Reviewing a minibinder against a discoidin domain-containing protein

The binder covers two stretches of strand and their neighbouring loops on a discoidin domain-containing protein from Actinomycetes. This surface offers backbone groups for hydrogen bonding among a mix of aromatic, aliphatic and polar side chains.

Target sequence: MAANAVDGDANTYWESTDNAFPQTFTLDLGSSTAVGKLVMLLPPSTSWGARTQTLSVLDSTDGSSYSTLVPSATYSFDPNTGNTATITLPAGTTTRYLQLTFTANSAWPAGQLSELQAYAP

Starting binder, 67 residues: MLRVRVTASDGSADVELPVDPSVPDVSAVERFRDDDDDDDQDVRVRYRRDPATGLFELSIRFVRRAQ

Modelled complex:
């Protein structure tokens, strides 16, 4: 993969190992943090055609013992509306670790993520 | 100092941000690393805080490695 920081490249993204669901993406916030929602993004290009990803969100205070925070659901990504999907977290969520566990993708056999955003409540 | 770590099945990045009440918008970039010989991408972490409300936005974005 060539480095191309400035000019003209397609959007960059993370992709888990093909055909190896379930796959995890873990965010350690460094300390216990109140979080209200997560926003997942895929590249907004129309070459990233509409797809779904199925995933759950788990939380942890110690990085080892995880509990289900948001049960598995299927999220739609549509390039015509920005290829974004929002996960609203339960009210009062305060955690250090958030883990996305991907189990399916309608367009590719891997979890895919260009950007993850976390917002205060 | 805010310390954010991203870990996935194929790699990780550990990013430290010098968060300060007087600096409401800060970002840093680190290599997304694993033990394989594959080329890694970089991860940009951006932290923004509204000084009036204290509400934050944290962004973790995969980017191509900088020149």
């Amino acid at each position: 993969m060539a480095a191309n920081a400035v000019d003209g490249d397609a959007n960059t993204y993370w992709e888990s190992t093909d055909n190896a669901f379930p796959q995890t993406f873990t965010l350690d916030l460094g300390s216990s943090t109140a979080v209200g929602k997560l926003v997942m993004l895929l590249p907004p290009s129309t070459s990233w055609g509409a797809r779904t990803q199925t995933l759950s969100v788990l939380d942890s205070t110690d990085g080892s013992s995880y509990s289900t925070l948001v049960p598995s659901a299927t999220y739609s990504f549509d390039p015509n509306t920005g290829n974004t999907a929002t996960i609203t977290l339960p009210a009062g969520t305060t955690t250090r670790y958030l883990q996305l566990t991907f189990t399916a993708n309608s367009a590719w056999p891997a979890g895919q993520l260009s950007e993850l955003q976390a917002y205060a409540p | 100092m805010l310390r954010v770590r991203v870990t996935a099945s194929d790699g990780s990045a550990d990013v430290e941000l010098p968060v300060d009440p007087s600096v409401p918008d800060v970002s840093a970039v680190e290599r997304f690393r694993d033990d394989d010989d594959d080329d890694d991408q970089d991860v940009r972490v951006r932290y923004r805080r509204d000084p009036a409300t204290g509400l934050f936005e944290l962004s973790i974005r995969f980017v191509r490695r900088a020149q």

All structures here are computed, and every binding outcome is a prediction from a modelled interface, not a measurement. At the start, the binder's first strand pairs with the target around Thr26 and Asp28, and its fifth strand runs along target Ser114 to Ala120. Each round makes substitutions in the working design, the best binder so far.

Round 1 changes Val4 to Trp and Arg64 to Lys. Val4, on the first strand, only grazes target Leu27 and Asp28, while Arg64, on the fifth, forms a salt bridge with target Asp9 and a backbone hydrogen bond to Thr12. Predicted affinity comes out about even, and the starting design stays. Trp4 reaches target Leu29, and Lys64 trades the arginine's contacts for target Asn11. A gain may offset a loss, or neither may matter much.

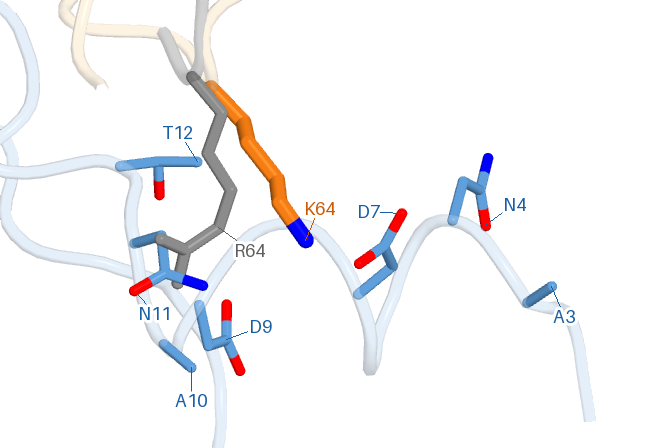
Arg64 to Lys near target Asp9, Asn11 and Thr12, with the old side chain gray, the new one orange and target residues blue. Dashes in these pictures mark polar contacts in a single prediction; some don't hold up in repeat predictions, and the text doesn't count them.

Round 2 changes Asp36 to His and Phe56 to Trp. Asp36 is a loop residue without a steady partner. Phe56, on the fifth strand, lies against target Thr33, Tyr119 and Ala120. Binding is predicted to improve, and both substitutions enter the working design. Trp56 keeps those contacts and the backbone bond to target Ala120, adding Val35 and Ala118, while His36 makes no steady contact in this model. The larger ring plausibly fills the patch better, but the substitutions come together and contacts also shift elsewhere.

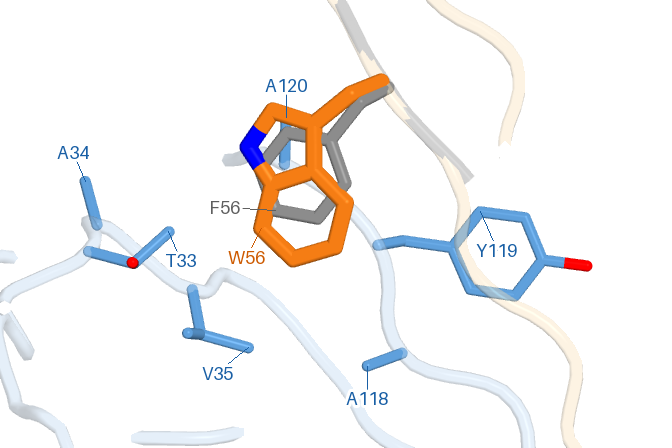
Phe56 to Trp among target Thr33, Val35, Ala118, Tyr119 and Ala120.

Round 3 changes Gln67 to Tyr at the binder's C-terminus, which has no lasting contact with the target. In the model, the variant seems to bind about as strongly as the working design, and it is set aside. The tyrosine finds no partner either.

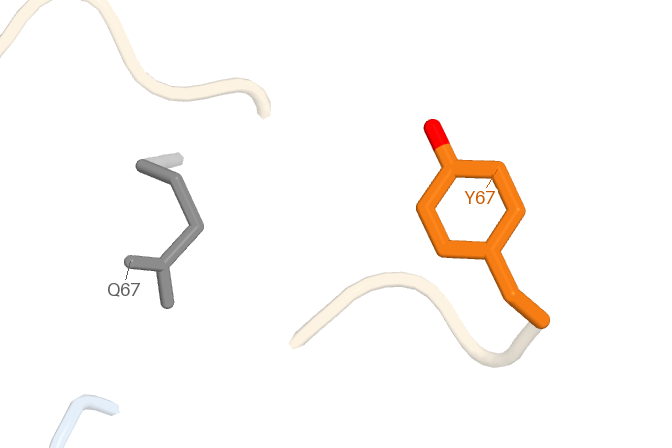
Gln67 to Tyr, with the old binder laid onto the new pose and no target residue close enough to draw.

Round 4 changes Trp56 to Phe and Arg61 to Lys. Trp56 covers the target patch around Val35, and Arg61, on the same strand, rests against target Glu115. The modelled complex appears less stable, so the pair is dropped. Lys61 still meets target Glu115, whereas Phe56 no longer reaches Val35. The smaller ring is the likelier cause, though the lysine may contribute.

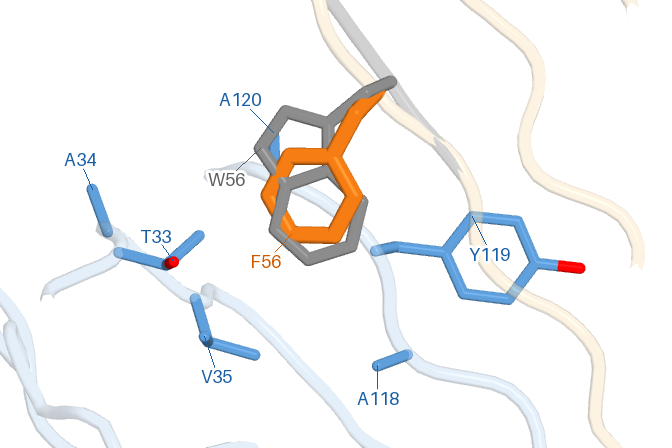
Trp56 to Phe beside target Thr33, Val35 and Ala118 to Ala120.

Round 5 changes only Trp56 to Leu, replacing the ring that spans target Thr33, Val35 and Ala118 to Ala120. This binder is predicted to grip far less firmly, and Trp56 stays. Leucine retains only the backbone bond to target Ala120. Coverage shrinks from Trp to Phe to Leu, suggesting that this patch needs a broad, flat side chain.

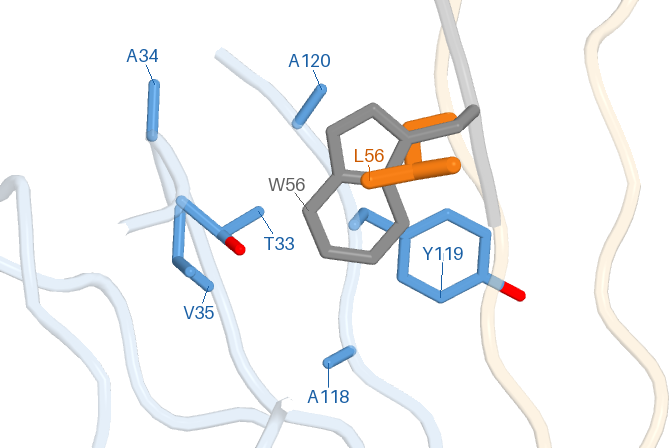
Trp56 to Leu beside target Thr33, Val35 and Ala118 to Ala120.

Round 6 changes Arg5 to Lys, where the first strand pairs with the backbone of target Asp28. The interaction is expected to be essentially unaffected, and Arg5 remains. Lysine keeps both the backbone bond and the positive charge, which probably explains the tie.

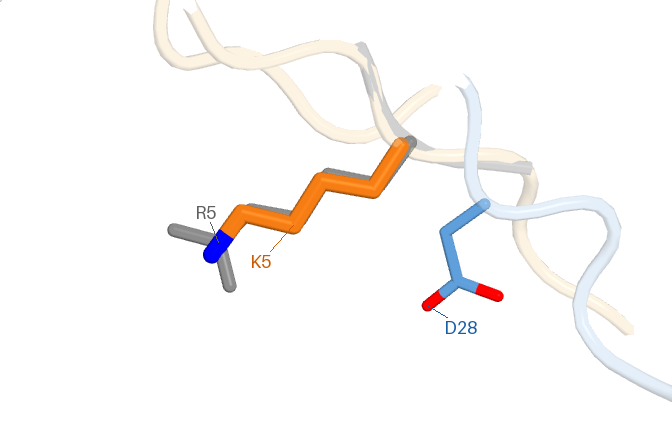
Arg5 to Lys next to target Asp28.

Round 7 changes Glu57 to Arg, at a fifth-strand position lying against target Tyr119. Computed affinity comes out roughly level, so Glu57 stays. Arginine meets the same tyrosine, although binder Leu58 loses touch with target Leu27. Tolerance of the reversal suggests that charge matters little here.

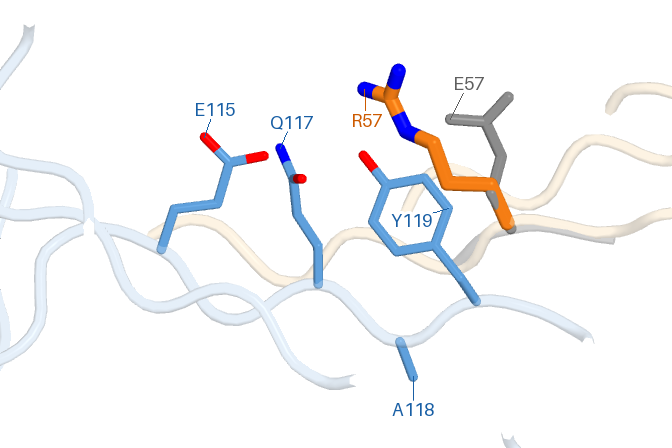
Glu57 to Arg near target Glu115, Gln117 and Tyr119.

Round 8 changes Ala13 to Leu on the second strand, where alanine just brushes target Trp14. The prediction is stronger binding, and Leu13 joins the working design. It settles against target Trp14 and Phe25. Binder Phe32 also regains a contact with target Trp14 that was lost in round 2, and binder Phe62 now presses on target Ser114. The longer nonpolar side chain probably buries aromatic surface that a methyl group cannot reach.

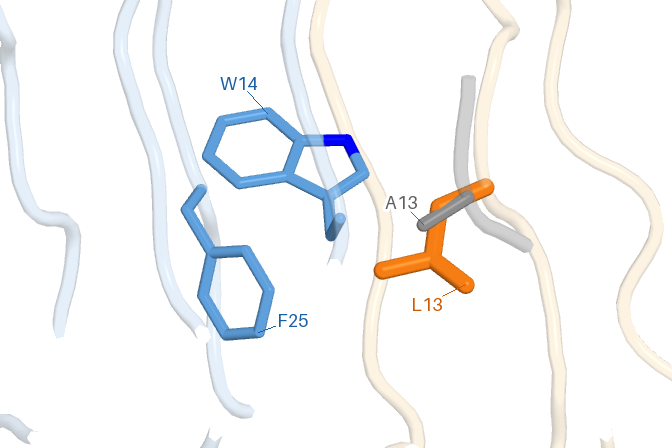
Ala13 to Leu beside target Trp14 and Phe25.

Round 9 changes Val4 to Ile and Ala66 to Pro. Val4 skims target Leu27 and Asp28, and Ala66, in the tail, has no steady contact. The variant is predicted to bind about as strongly as the working design and is not kept. Ile4 reaches target Leu29, Pro66 stays unengaged, and binder Phe32 slips off target Trp14.

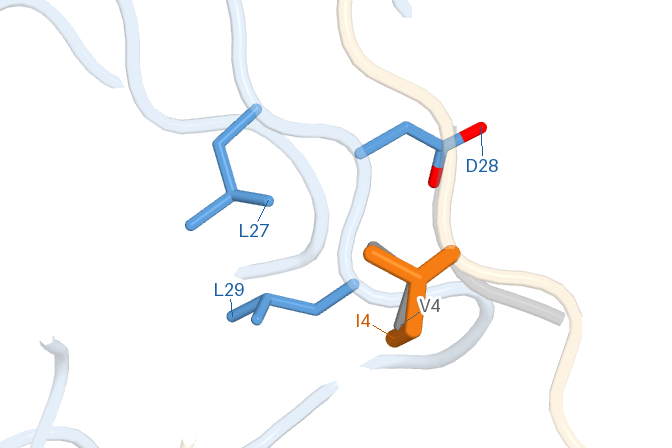
Val4 to Ile near target Leu27, Asp28 and Leu29.

Round 10 combines Val4 to Ile with Leu55 to Arg. Both old residues touch lightly, Val4 at target Leu27 and Asp28, and fifth-strand Leu55 at target Ala120 and Pro121. The modelled complex appears about as stable as before, and neither is adopted. Ile4 again meets target Leu29, while Arg55 lies against target Ala120 and hydrogen bonds to the backbone there and at Pro121. These added contacts bring no evident benefit.

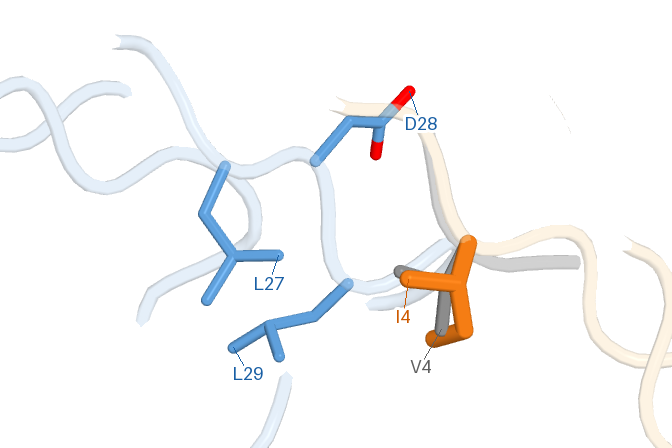
Val4 to Ile alongside target Leu27 to Leu29.

Round 11 changes Met1 to Leu and Phe32 to Val. The N-terminal Met1 rests on target Leu29 and makes a backbone hydrogen bond to target Ser31. Phe32, on the third strand, leans on target Trp14. The resulting binder is expected to grip less firmly and is discarded. Leu1 keeps the packing but loses the hydrogen bond, and Val32 has no steady contact. Either could be responsible, and round 9 loses the Phe32 contact without a net penalty.

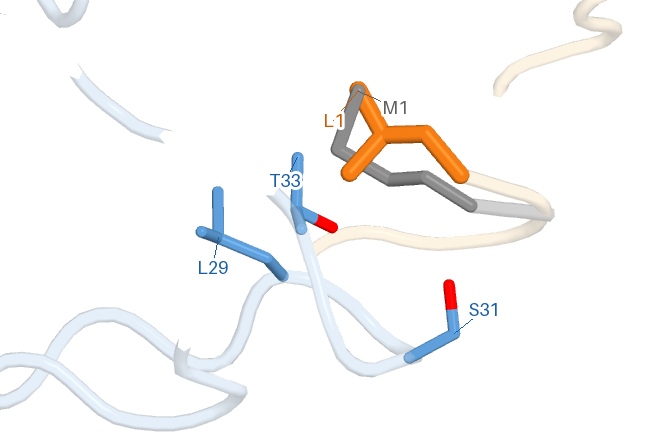
Met1 to Leu near target Leu29, Ser31 and Thr33.

Round 12 makes Leu55 to Arg alone, where leucine scarcely reaches target Ala120 and Pro121. The predicted interaction is little affected, so Leu55 stays. Arginine again bonds to the backbone of both residues. At the end of the target chain, such bonds may merely replace those made with water.

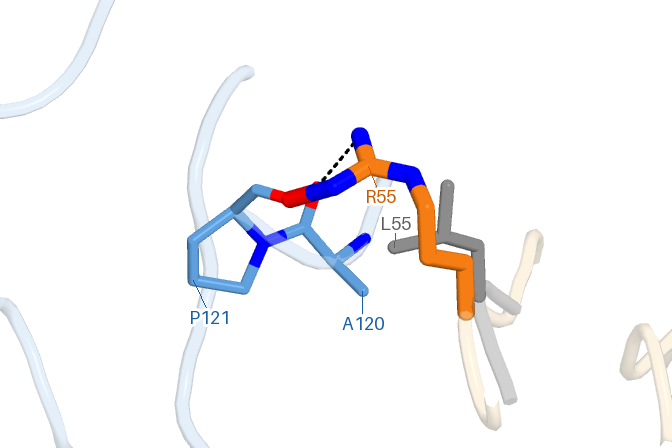
Leu55 to Arg beside target Ala120 and Pro121.

Round 13 changes Phe32 to His and Leu58 to Val. Phe32 touches target Trp14, while fifth-strand Leu58 sits against target Leu27 and pairs with the backbone of Ala118. Predicted affinity falls behind that of the working design, which stands. His32 only grazes target Tyr13 and Trp14, and Val58 keeps its backbone bond but loses target Leu27, as does binder Val6. Polar contacts at target Glu115 also rearrange. Reduced nonpolar coverage is a plausible cause, though neither substitution is isolated.

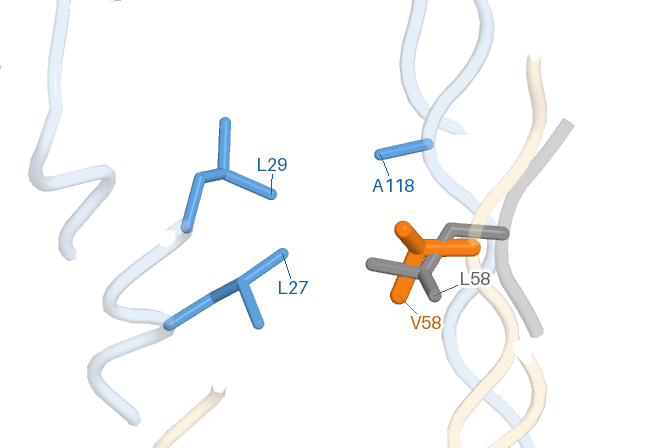
Leu58 to Val near target Leu27, Leu29 and Ala118.

Round 14 makes Val4 to Ile alone, at the glancing contact with target Leu27 and Asp28. The modelled variant seems to bind about equally well, and Val4 remains. Ile4 gains target Leu29 while binder Phe32 loses target Trp14. Neither Ile nor the earlier Trp accompanies an improvement, so reaching target Leu29 from here appears to be worth little.

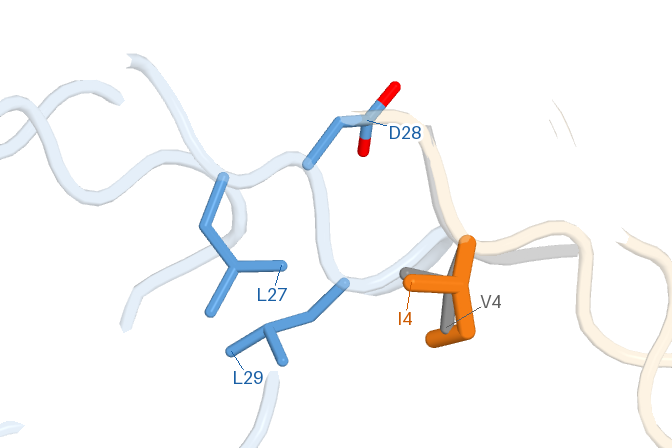
Val4 to Ile with target Leu27, Asp28 and Leu29.

Round 15 changes Gln41 to Leu on the fourth strand. Glutamine lies against target Thr12 and hydrogen bonds to the backbone of Tyr13. The computed complex appears less stable, so Gln41 stays. Leucine preserves the packing, but its side chain cannot hydrogen bond, which is the likely cost. Elsewhere, binder Phe32 leaves target Trp14, and binder Arg44 gains a salt bridge with target Asp9.

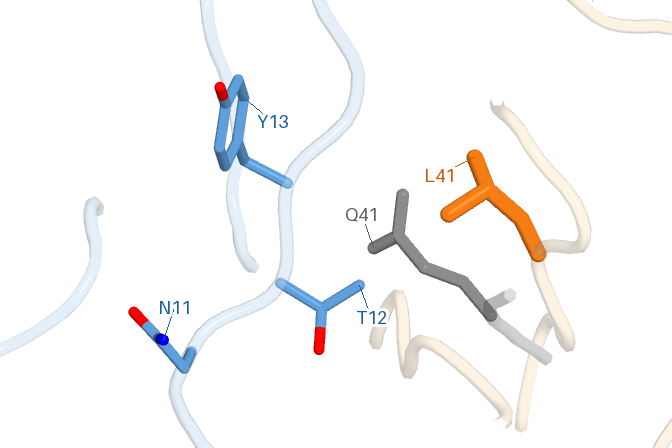
Gln41 to Leu near target Asn11, Thr12 and Tyr13.

Round 16 changes Ser9 to Thr and Gln41 to Ser. Ser9, in a loop, hydrogen bonds to target Gln23 and Thr24 and pairs with the latter's backbone, while Gln41 holds target Thr12 and Tyr13. The predicted grip is far weaker, and both are dropped. Thr9 still contacts target Thr24 but loses the backbone pairing and Gln23, and Ser41 has no steady partner. Binder Asp10 and Phe62 lose backbone bonds too. Serine is probably too short at 41, and threonine's branch may disturb the loop, but their shares cannot be separated.

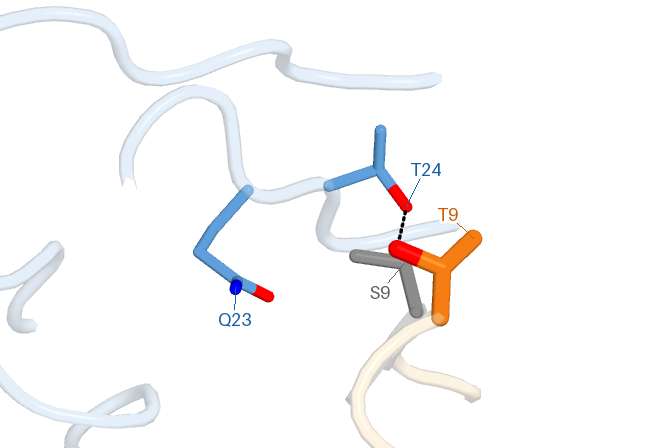
Ser9 to Thr beside target Gln23 and Thr24.

Round 17 changes Val19 to Leu, at a loop position with no persistent target contact. The interaction is expected to be much the same, and Val19 stays. Leucine also remains clear of the target, which presumably explains the result.

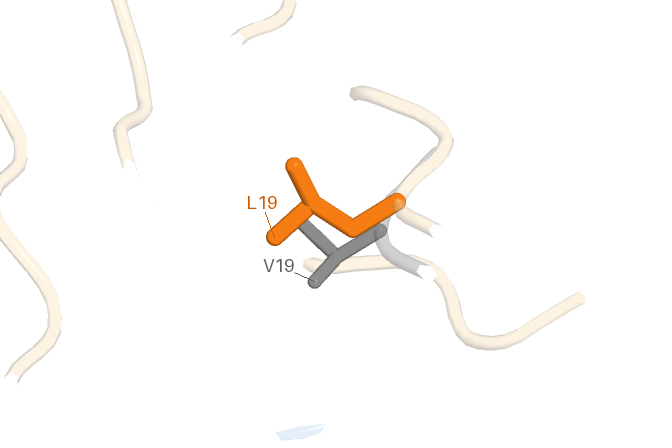
Val19 to Leu, with no target residue close enough to draw.

The best design overall is the one from round 8, carrying Ala13 to Leu, Asp36 to His and Phe56 to Trp. It is predicted to bind far better than the start, and its interface is modelled with confidence. In this model His36 lies against target Tyr13 and Glu15, although its own contribution is untested.

Final binder: MLRVRVTASDGSLDVELPVDPSVPDVSAVERFRDDHDDDDQDVRVRYRRDPATGLWELSIRFVRRAQ

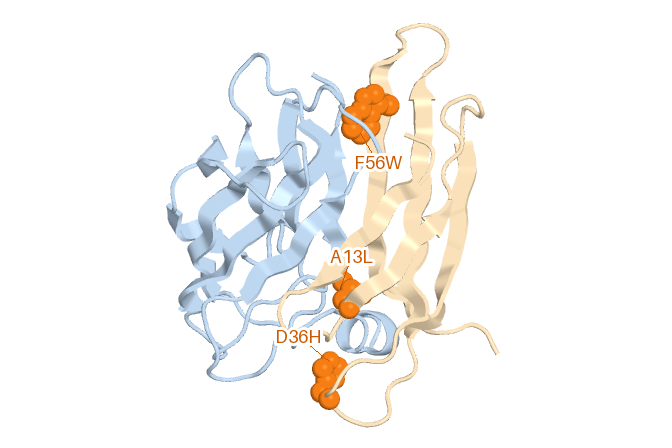
The whole final complex, with the target pale blue, the binder pale orange and the side chains that differ from the start as orange spheres.

The predictions favor a binder that pairs its first and fifth strands with the target backbone and covers the nonpolar patches alongside. The clearest preferences are a broad aromatic at binder position 56, where Trp spans target Thr33, Val35 and Ala118 to Ala120, a larger aliphatic such as Leu at 13 against target Trp14 and Phe25, and a polar side chain at 41 long enough, like Gln, to bond to the backbone of target Tyr13. Binder Met1, Ser9, Phe32 and Leu58 are worth keeping, though that evidence comes from paired substitutions. Binder Phe62 contacts the target's aromatic cluster extensively but is never varied.

The predictions argue against shrinking the side chains that cover these patches or removing the hydrogen bond at 41. The substitutions tried at binder positions 4, 5, 19, 55, 57, 64, 66 and 67 leave predicted binding about the same, even where they add contacts.